Substitutions in a minibinder for trafficking protein particle complex subunit 2-like protein

The target was trafficking protein particle complex subunit 2-like protein, from fabids.

Target sequence: MIVCVAVVGHQNNPLYIQSFTEADDALKLHHIVHCSLDVVDERVNNPKKSGPMLNETFLGLLYPIENYKVYGYLTNTKVKFILVTTDLDVKDADVRNFFRRFHAAYVDAVSNPFHVPGKKITSRTFAERVSTIVKSFGFSSAG

Starting minibinder: SNEDLRFRKIHIKVQMKMVRFMLENGASEKKVRKSLERMIEAVFRNYPEWSPSERRRFAREARREMRKAFREHRNQ

A model of the two together, with the target as the first chain:
């Protein structure tokens, strides 16, 4: 189950964050997202043996924390996507599919001529697409 | 390896940010200790290739840093 998603600019400035939990848990999830930026920066600046495969890079599991898992994705423009899930059996294929769909929604949102580059994403259409992608997580996967 | 050491250090750094966050928000040391043990176990589940000695070293370092955070918080 997805509990939080975020878009973070290349200077670690938050552009979008949405939690799907009770308000008390949201503060903790926002803190977890903030902490995850340290891990993303470490992987970008010091790639492992398996390293980034492409400019648009699925970073995989960044770290497990308590009953959550944190996943990362890096766009070719160095925008970071953060996904927080429960510690349930989450398949890498489902996470990859999430980031693919999330990236498409992001591109559509920032390609809008009224969007200000580098600023927060306020598009209602983006928020609705994100909600749809989150609700469909794991249901369309037969594998 | 040097990459594994760096990776271990970043996990402990993240764990200590969570420990300090919990303390700042009024969690008891008992609750924080339980949370750290869960975080340590989660790391072991996700890095099964670590040897028993690597696991003990990681846990000792994490617990030491937590105890340091407790002392710092008590002095506030």
């Amino acid at each position: 189950m997805i509990v939080c998603v975020a878009v973070v600019g290349h200077q670690n400035n938050p552009l979008y964050i949405q939690s799907f939990t009770e308000a008390d848990d949201a503060l903790k999830l926002h803190h977890i997202v903030h902490c995850s930026l340290d891990v993303v920066d470490e992987r970008v600046n010091n790639p492992k043996k398996s390293g980034p495969m492409l400019n648009e890079t699925f970073l995989g599991l960044l770290y497990p924390i308590e009953n959550y898992k944190v996943y990362g994705y890096l766009t070719n423009t160095k925008v970071k996507f953060i996904l927080v899930t429960t510690d349930l059996d989450v398949k890498d294929a489902d996470v990859r599919n999430f980031f693919r769909r999330f990236h498409a929604a992001y591109v559509d949102a920032v390609s809008n001529p009224f969007h200000v580059p580098g600023k927060k994403i306020t598009s209602r259409t983006f928020a609705e697409r994100v909600s749809t992608i989150v609700k469909s997580f794991g249901f369309s996967s037969a594998g | 390896s040097n990459e594994d050491l760096r990776f271990r250090k970043i996990h402990i750094k993240v764990q200590m940010k969570m420990v300090r966050f919990m303390l700042e928000n009024g969690a008891s040391e008992k609750k924080v200790r339980k949370s750290l043990e869960r975080m340590i176990e989660a790391v072991f589940r996700n890095y099964p290739e670590w040897s028993p000695s690597e696991r003990r070293r990681f846990a000792r370092e994490a617990r030491r840093e937590m105890r340091k955070a407790f002392r710092e918080h008590r002095n506030q």

All structures and binding outcomes described here were computed predictions, not measurements.

1. F21M replaced an aromatic ring in the binder's first helix that lay against the target's Leu27, Lys28 and His31. The substitution was predicted to be severely damaging, and the starting design remained the incumbent. The variant could no longer be placed on the target with confidence. Methionine is hydrophobic, but its flexible chain probably could not stand in for a broad, rigid ring.

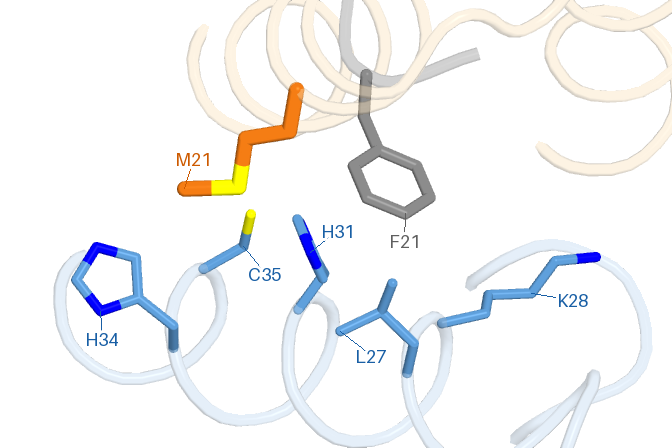
F21M, with the old side chain in gray, the new one in orange, and target residues Leu27, Lys28, His31, His34 and Cys35 in blue. The close-ups each come from a single predicted structure, whose polar contacts are dashed; the text counts only contacts that most of the models share.

2. R57E reversed a charge in the binder's third helix, where Arg57 had no lasting contact with the target. It was predicted to be advantageous, and the variant became the incumbent. Glu57 also stayed clear of the target, so the contacts did not explain the gain.

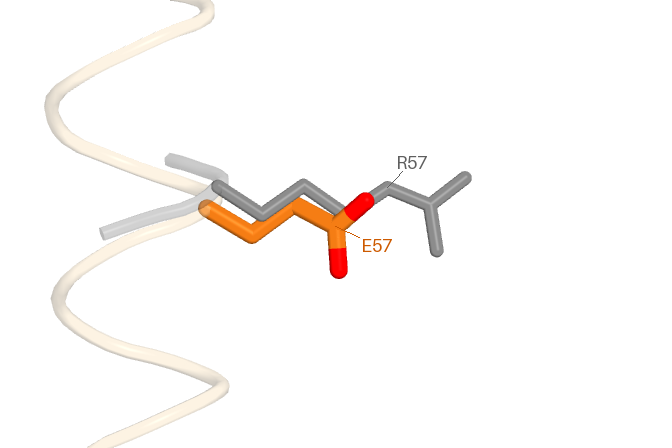
R57E, with no target residue near enough to be drawn.

3. F7Q and K17R both altered the first helix. Binder Phe7 had only grazed target Arg43, whereas binder Lys17 had formed a backbone hydrogen bond with target His31, rested on Cys35 and made a salt bridge with Asp38. The pair was predicted to be highly damaging and was discarded. Gln7 met target Glu42, and Arg17 kept the Cys35 and Asp38 interactions but not the hydrogen bond. The binder shifted, forming new contacts but separating its Ile10, His11 and Phe21 from target Val39, Tyr63 and Leu27, respectively. That displacement may explain the loss, though neither substitution was tested alone.

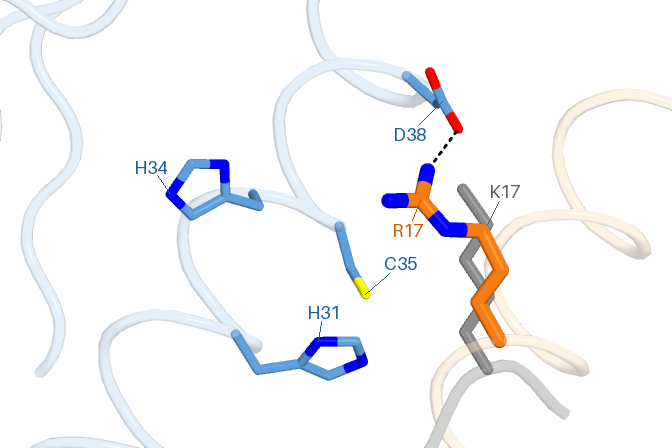
K17R beside target His31, His34, Cys35 and Asp38.

4. N25Q, in the first helix, was combined with H73F, in the third. Neither original residue had engaged the target steadily. The prediction was that the pair would be advantageous, and both substitutions were carried forward. The longer Gln25 just reached target Leu27, while Phe73 found no regular partner. So faint a contact explained little, and the benefit could not be assigned to either change.

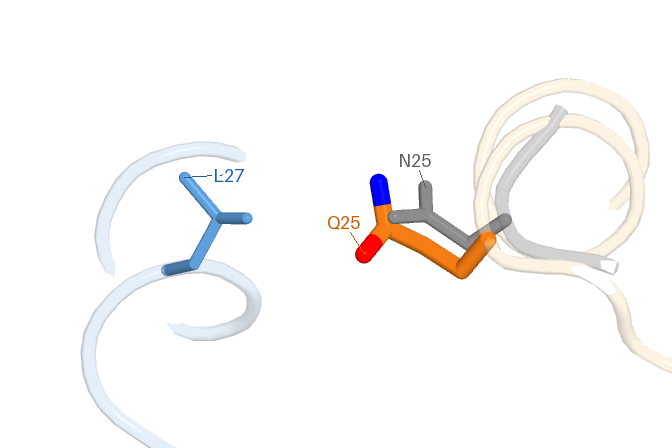
N25Q with target Leu27.

5. M39T shortened a side chain in the binder's second helix that had leaned on Ile65 and Glu66 of the target. Predicted to be advantageous, this variant took over as the incumbent. Thr39 stayed against Ile65 and formed a hydrogen bond to the backbone of Glu66. Binder Ser35 and Arg38 also settled against Glu66, and binder Ala42 against target Pro64. Threonine offers both a methyl and a hydroxyl group, which plausibly suited a site where a nonpolar side chain adjoined accessible backbone.

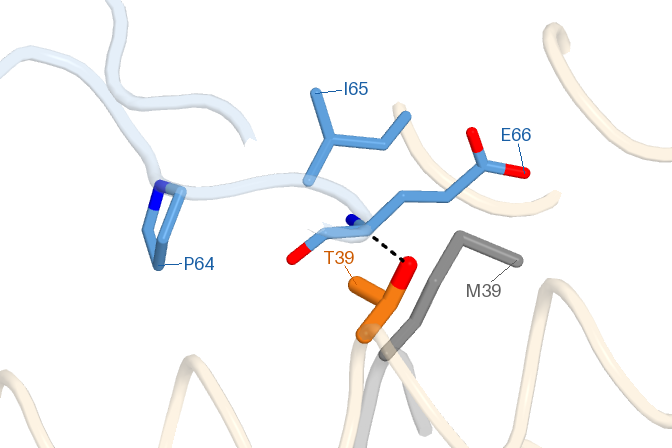
M39T beside target Pro64, Ile65 and Glu66.

6. V14I added one carbon to a first-helix residue that touched target Tyr63. The substitution was predicted to be tolerated without benefit, so valine stayed. Ile14 reached target Cys35 as well as Tyr63, but binder Ile10 lost touch with target Val39. The gain and the loss may have cancelled.

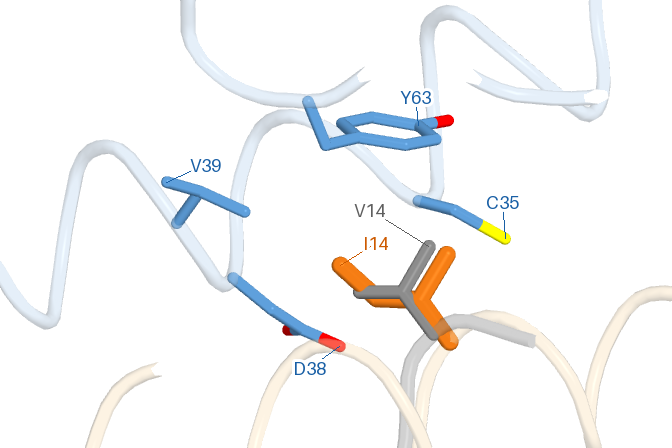
V14I among target Cys35, Asp38, Val39 and Tyr63.

7. D4E lengthened an acidic side chain near the start of the first helix, one with no persistent partner on the target. Its predicted effect was neutral, and the incumbent stood. Glu4 found no such partner either, and with the charge preserved, the target probably encountered much the same surface.

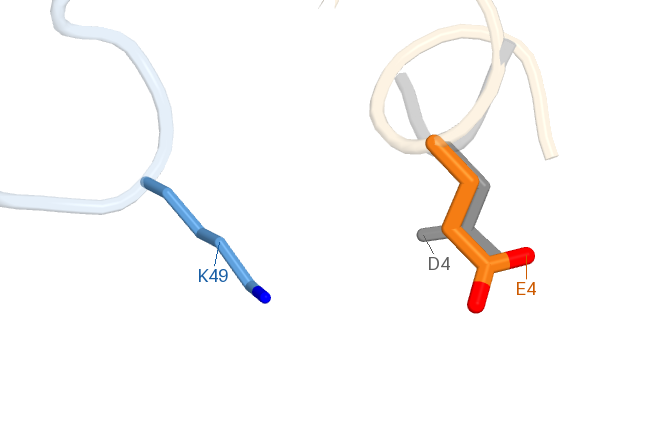
D4E with target Lys49.

8. Q15M exchanged an amide for a thioether at a first-helix position that had no stable contact with the target. The variant was predicted to be tolerated, but offered no gain and was not kept. Met15 likewise remained unengaged, so its added hydrophobic surface apparently had nothing on the target to cover.

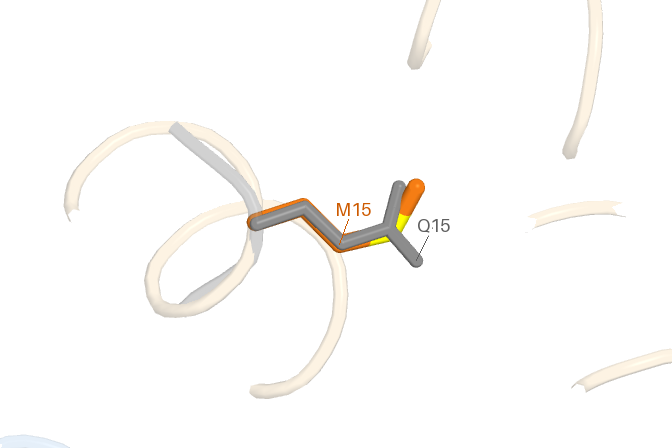
Q15M, with no target residue within drawing distance.

9. S53E introduced a negative charge into the third helix, where Ser53 had lain outside the interface. The change was predicted to be neutral, and serine was retained. Glu53 also lay outside it. The contrast with R57E suggested that making this helix more negative was not always enough to help.

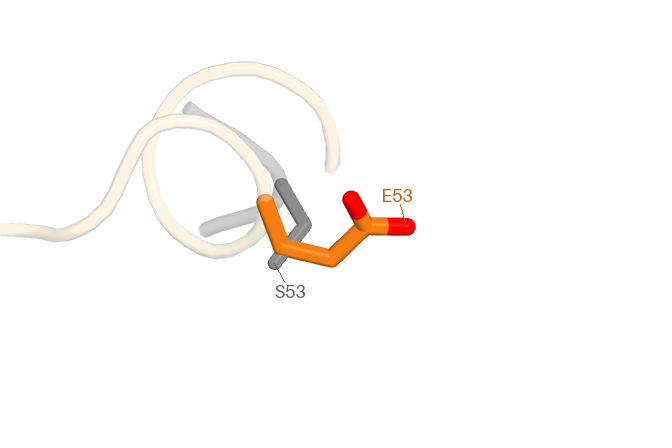
S53E, shown with no target residue nearby.

10. M18F and F21I altered neighboring turns of the first helix. Met18 had nestled among target Lys28, His31, Ile32 and Ile65, and Phe21 had covered Leu27, Lys28 and His31. Together they were predicted to be tolerated, though the incumbent was not displaced. Phe18 kept the methionine's partners and added target Cys35, which binder Val14 now touched too. Ile21 held only His31, and binder Lys17 lost its hydrogen bond to that residue. A ring gained at position 18 may have offset the ring lost at 21, but the two effects were not separated.

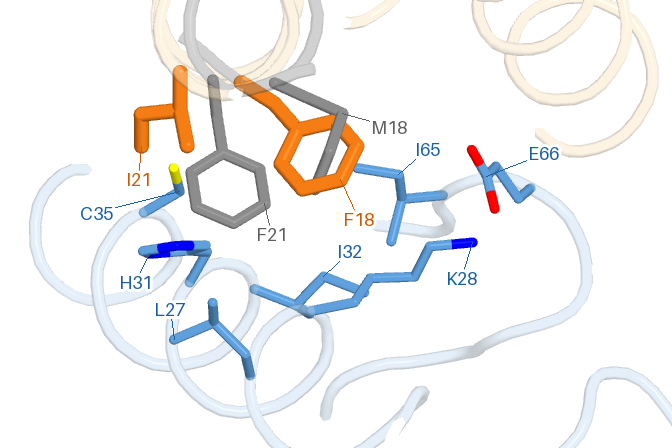
M18F and F21I with target residues including Leu27, Lys28, His31, Ile32, Cys35 and Ile65.

11. R38K swapped one basic residue for another in the second helix, where Arg38 had lain along target Glu66. It was predicted to be tolerated, with no advantage, and arginine remained. Lys38 merely brushed Glu66, which implied that close contact from this position contributed little.

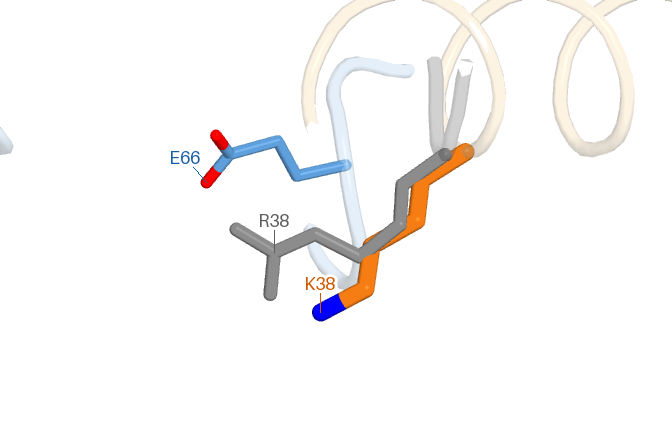
R38K with target Glu66.

12. F21N put a small polar amide in place of the binder ring that spanned target Leu27, Lys28 and His31. This variant was predicted to be damaging and was dropped. Asn21 touched only His31, and binder Met18 parted from target Lys28. Reduced nonpolar coverage was the likely cause, although the contacts did not show why asparagine cost less than methionine had in the starting design.

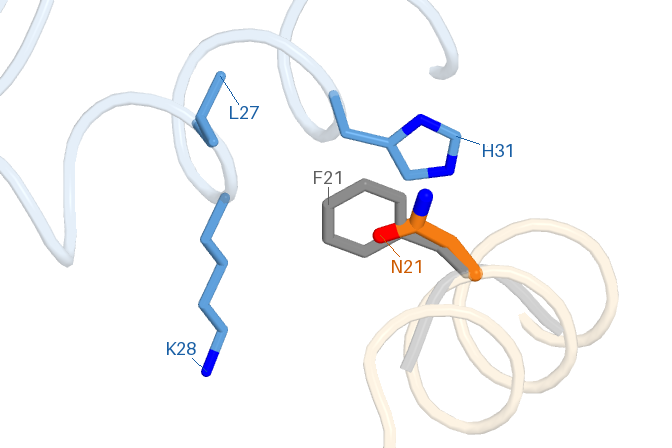
F21N facing target Leu27, Lys28 and His31.

13. E3L and F21T came together in the first helix. Glu3 had made glancing contact with target Lys48, while Phe21 had rested on target Leu27, Lys28 and His31. The combination was predicted to be strongly damaging, and neither change was kept. Leu3 had no consistent partner, Thr21 reached only His31, and the hydrogen bond between binder Lys17 and His31 disappeared. The other variants at position 21 pointed to the missing ring, but a contribution from E3L could not be excluded.

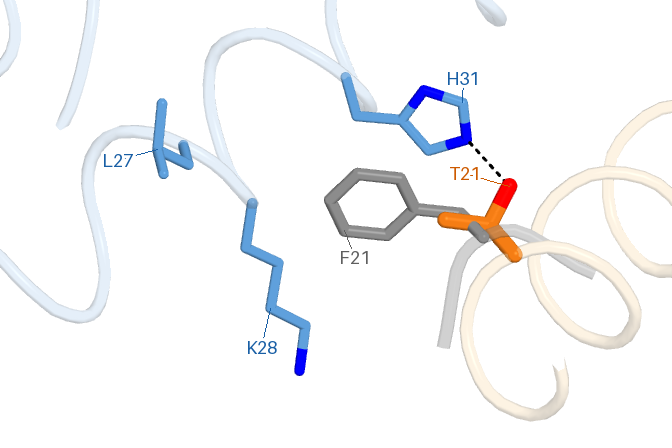
F21T beside target Leu27, Lys28 and His31.

14. V14W enlarged the binder residue next to target Tyr63, and F21N again removed the ring from target Leu27, Lys28 and His31. Predicted to be severely damaging, the pair left the incumbent in place. Trp14 lay on target Asp38 and Val39 instead of Tyr63, and binder Ile10 lost both of those partners. Asn21 retained only His31, to which binder Lys17 no longer hydrogen-bonded. Because F21N alone had cost less, tryptophan probably added to the harm by crowding out Ile10.

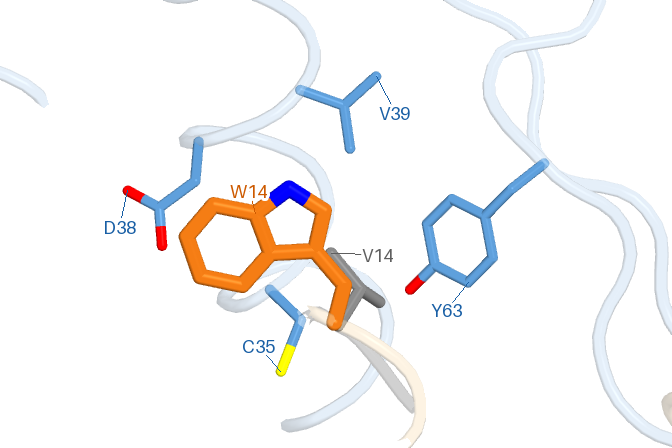
V14W among target Cys35, Asp38, Val39 and Tyr63.

15. V14D and V43W replaced valines in the first and second helices that had touched target Tyr63 and Pro64, respectively. The variant was predicted to be damaging and was set aside. Asp14 left Tyr63 for target Cys35 and Asp38, bringing two negative charges close together, and binder Arg6 lost contact with target Asn46. Trp43 stayed on Pro64 and added a hydrogen bond to its backbone. Repulsion at Asp38 seemed the likeliest explanation, although the tryptophan's own effect was unknown.

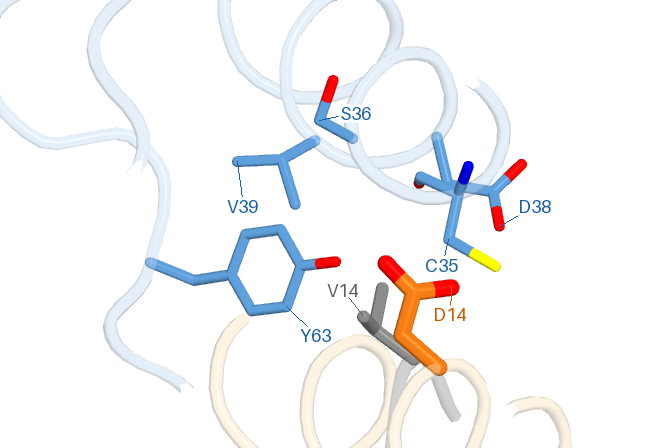
V14D with target Cys35, Ser36, Asp38, Val39 and Tyr63.

16. A69V added a branched side chain to the third helix, where Ala69 had made no sustained contact with the target. The predicted outcome was neutral, and the substitution was not adopted. Val69 was no more involved, which was consistent with a position away from the interface.

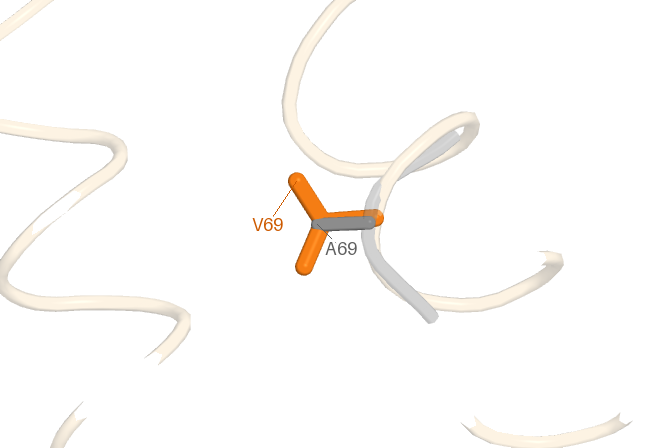
A69V, with no target residue close enough to appear.

The last incumbent was the best design overall. It carried N25Q, M39T, R57E and H73F, which together were predicted to be highly advantageous relative to the start, and its interface was modelled with confidence.

Final minibinder: SNEDLRFRKIHIKVQMKMVRFMLEQGASEKKVRKSLERTIEAVFRNYPEWSPSERREFAREARREMRKAFREFRNQ

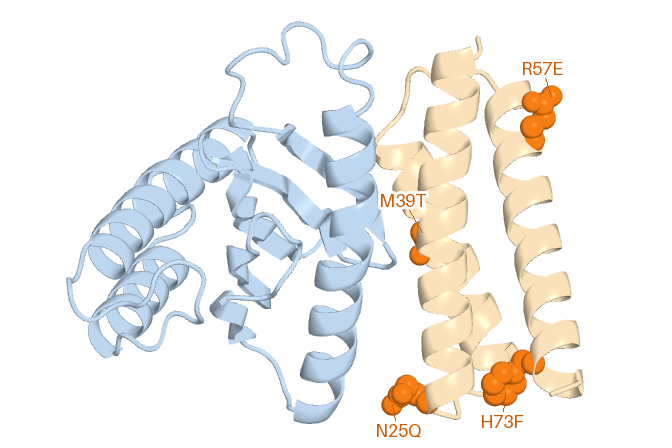
The final complex, with the target in pale blue, the binder in pale orange, and side chains that differ from the start as orange spheres.

The predictions favored a binder that engaged this target with two helices. On the first, they favored phenylalanine at position 21, over target Leu27, Lys28 and His31, and a sizeable hydrophobic residue at 18, reaching target Ile32 and Ile65. Position 14 suited valine or isoleucine beside target Tyr63. The favored pose also kept binder Ile10 on target Val39, binder Arg6 paired with target Glu42, and binder Lys17 linked to target His31 and Asp38, although none of these three binder residues was varied alone.

On the second helix, the predictions preferred threonine to methionine at position 39, where it touched target Ile65 and bonded to the backbone of Glu66. Around it, binder Ser35 hydrogen-bonded to Glu66, binder Ala42, Val43 and Asn46 gathered at target Pro64, and binder Arg45 paired with target Asp87. Position 38 accepted arginine or lysine.

The predictions most clearly disfavored removing the ring at binder position 21, which was tolerated only as isoleucine alongside a new ring at 18. On the weaker evidence of paired substitutions, they also disfavored combining F7Q with K17R, and placing a very bulky or acidic side chain at position 14, next to the target's Asp38.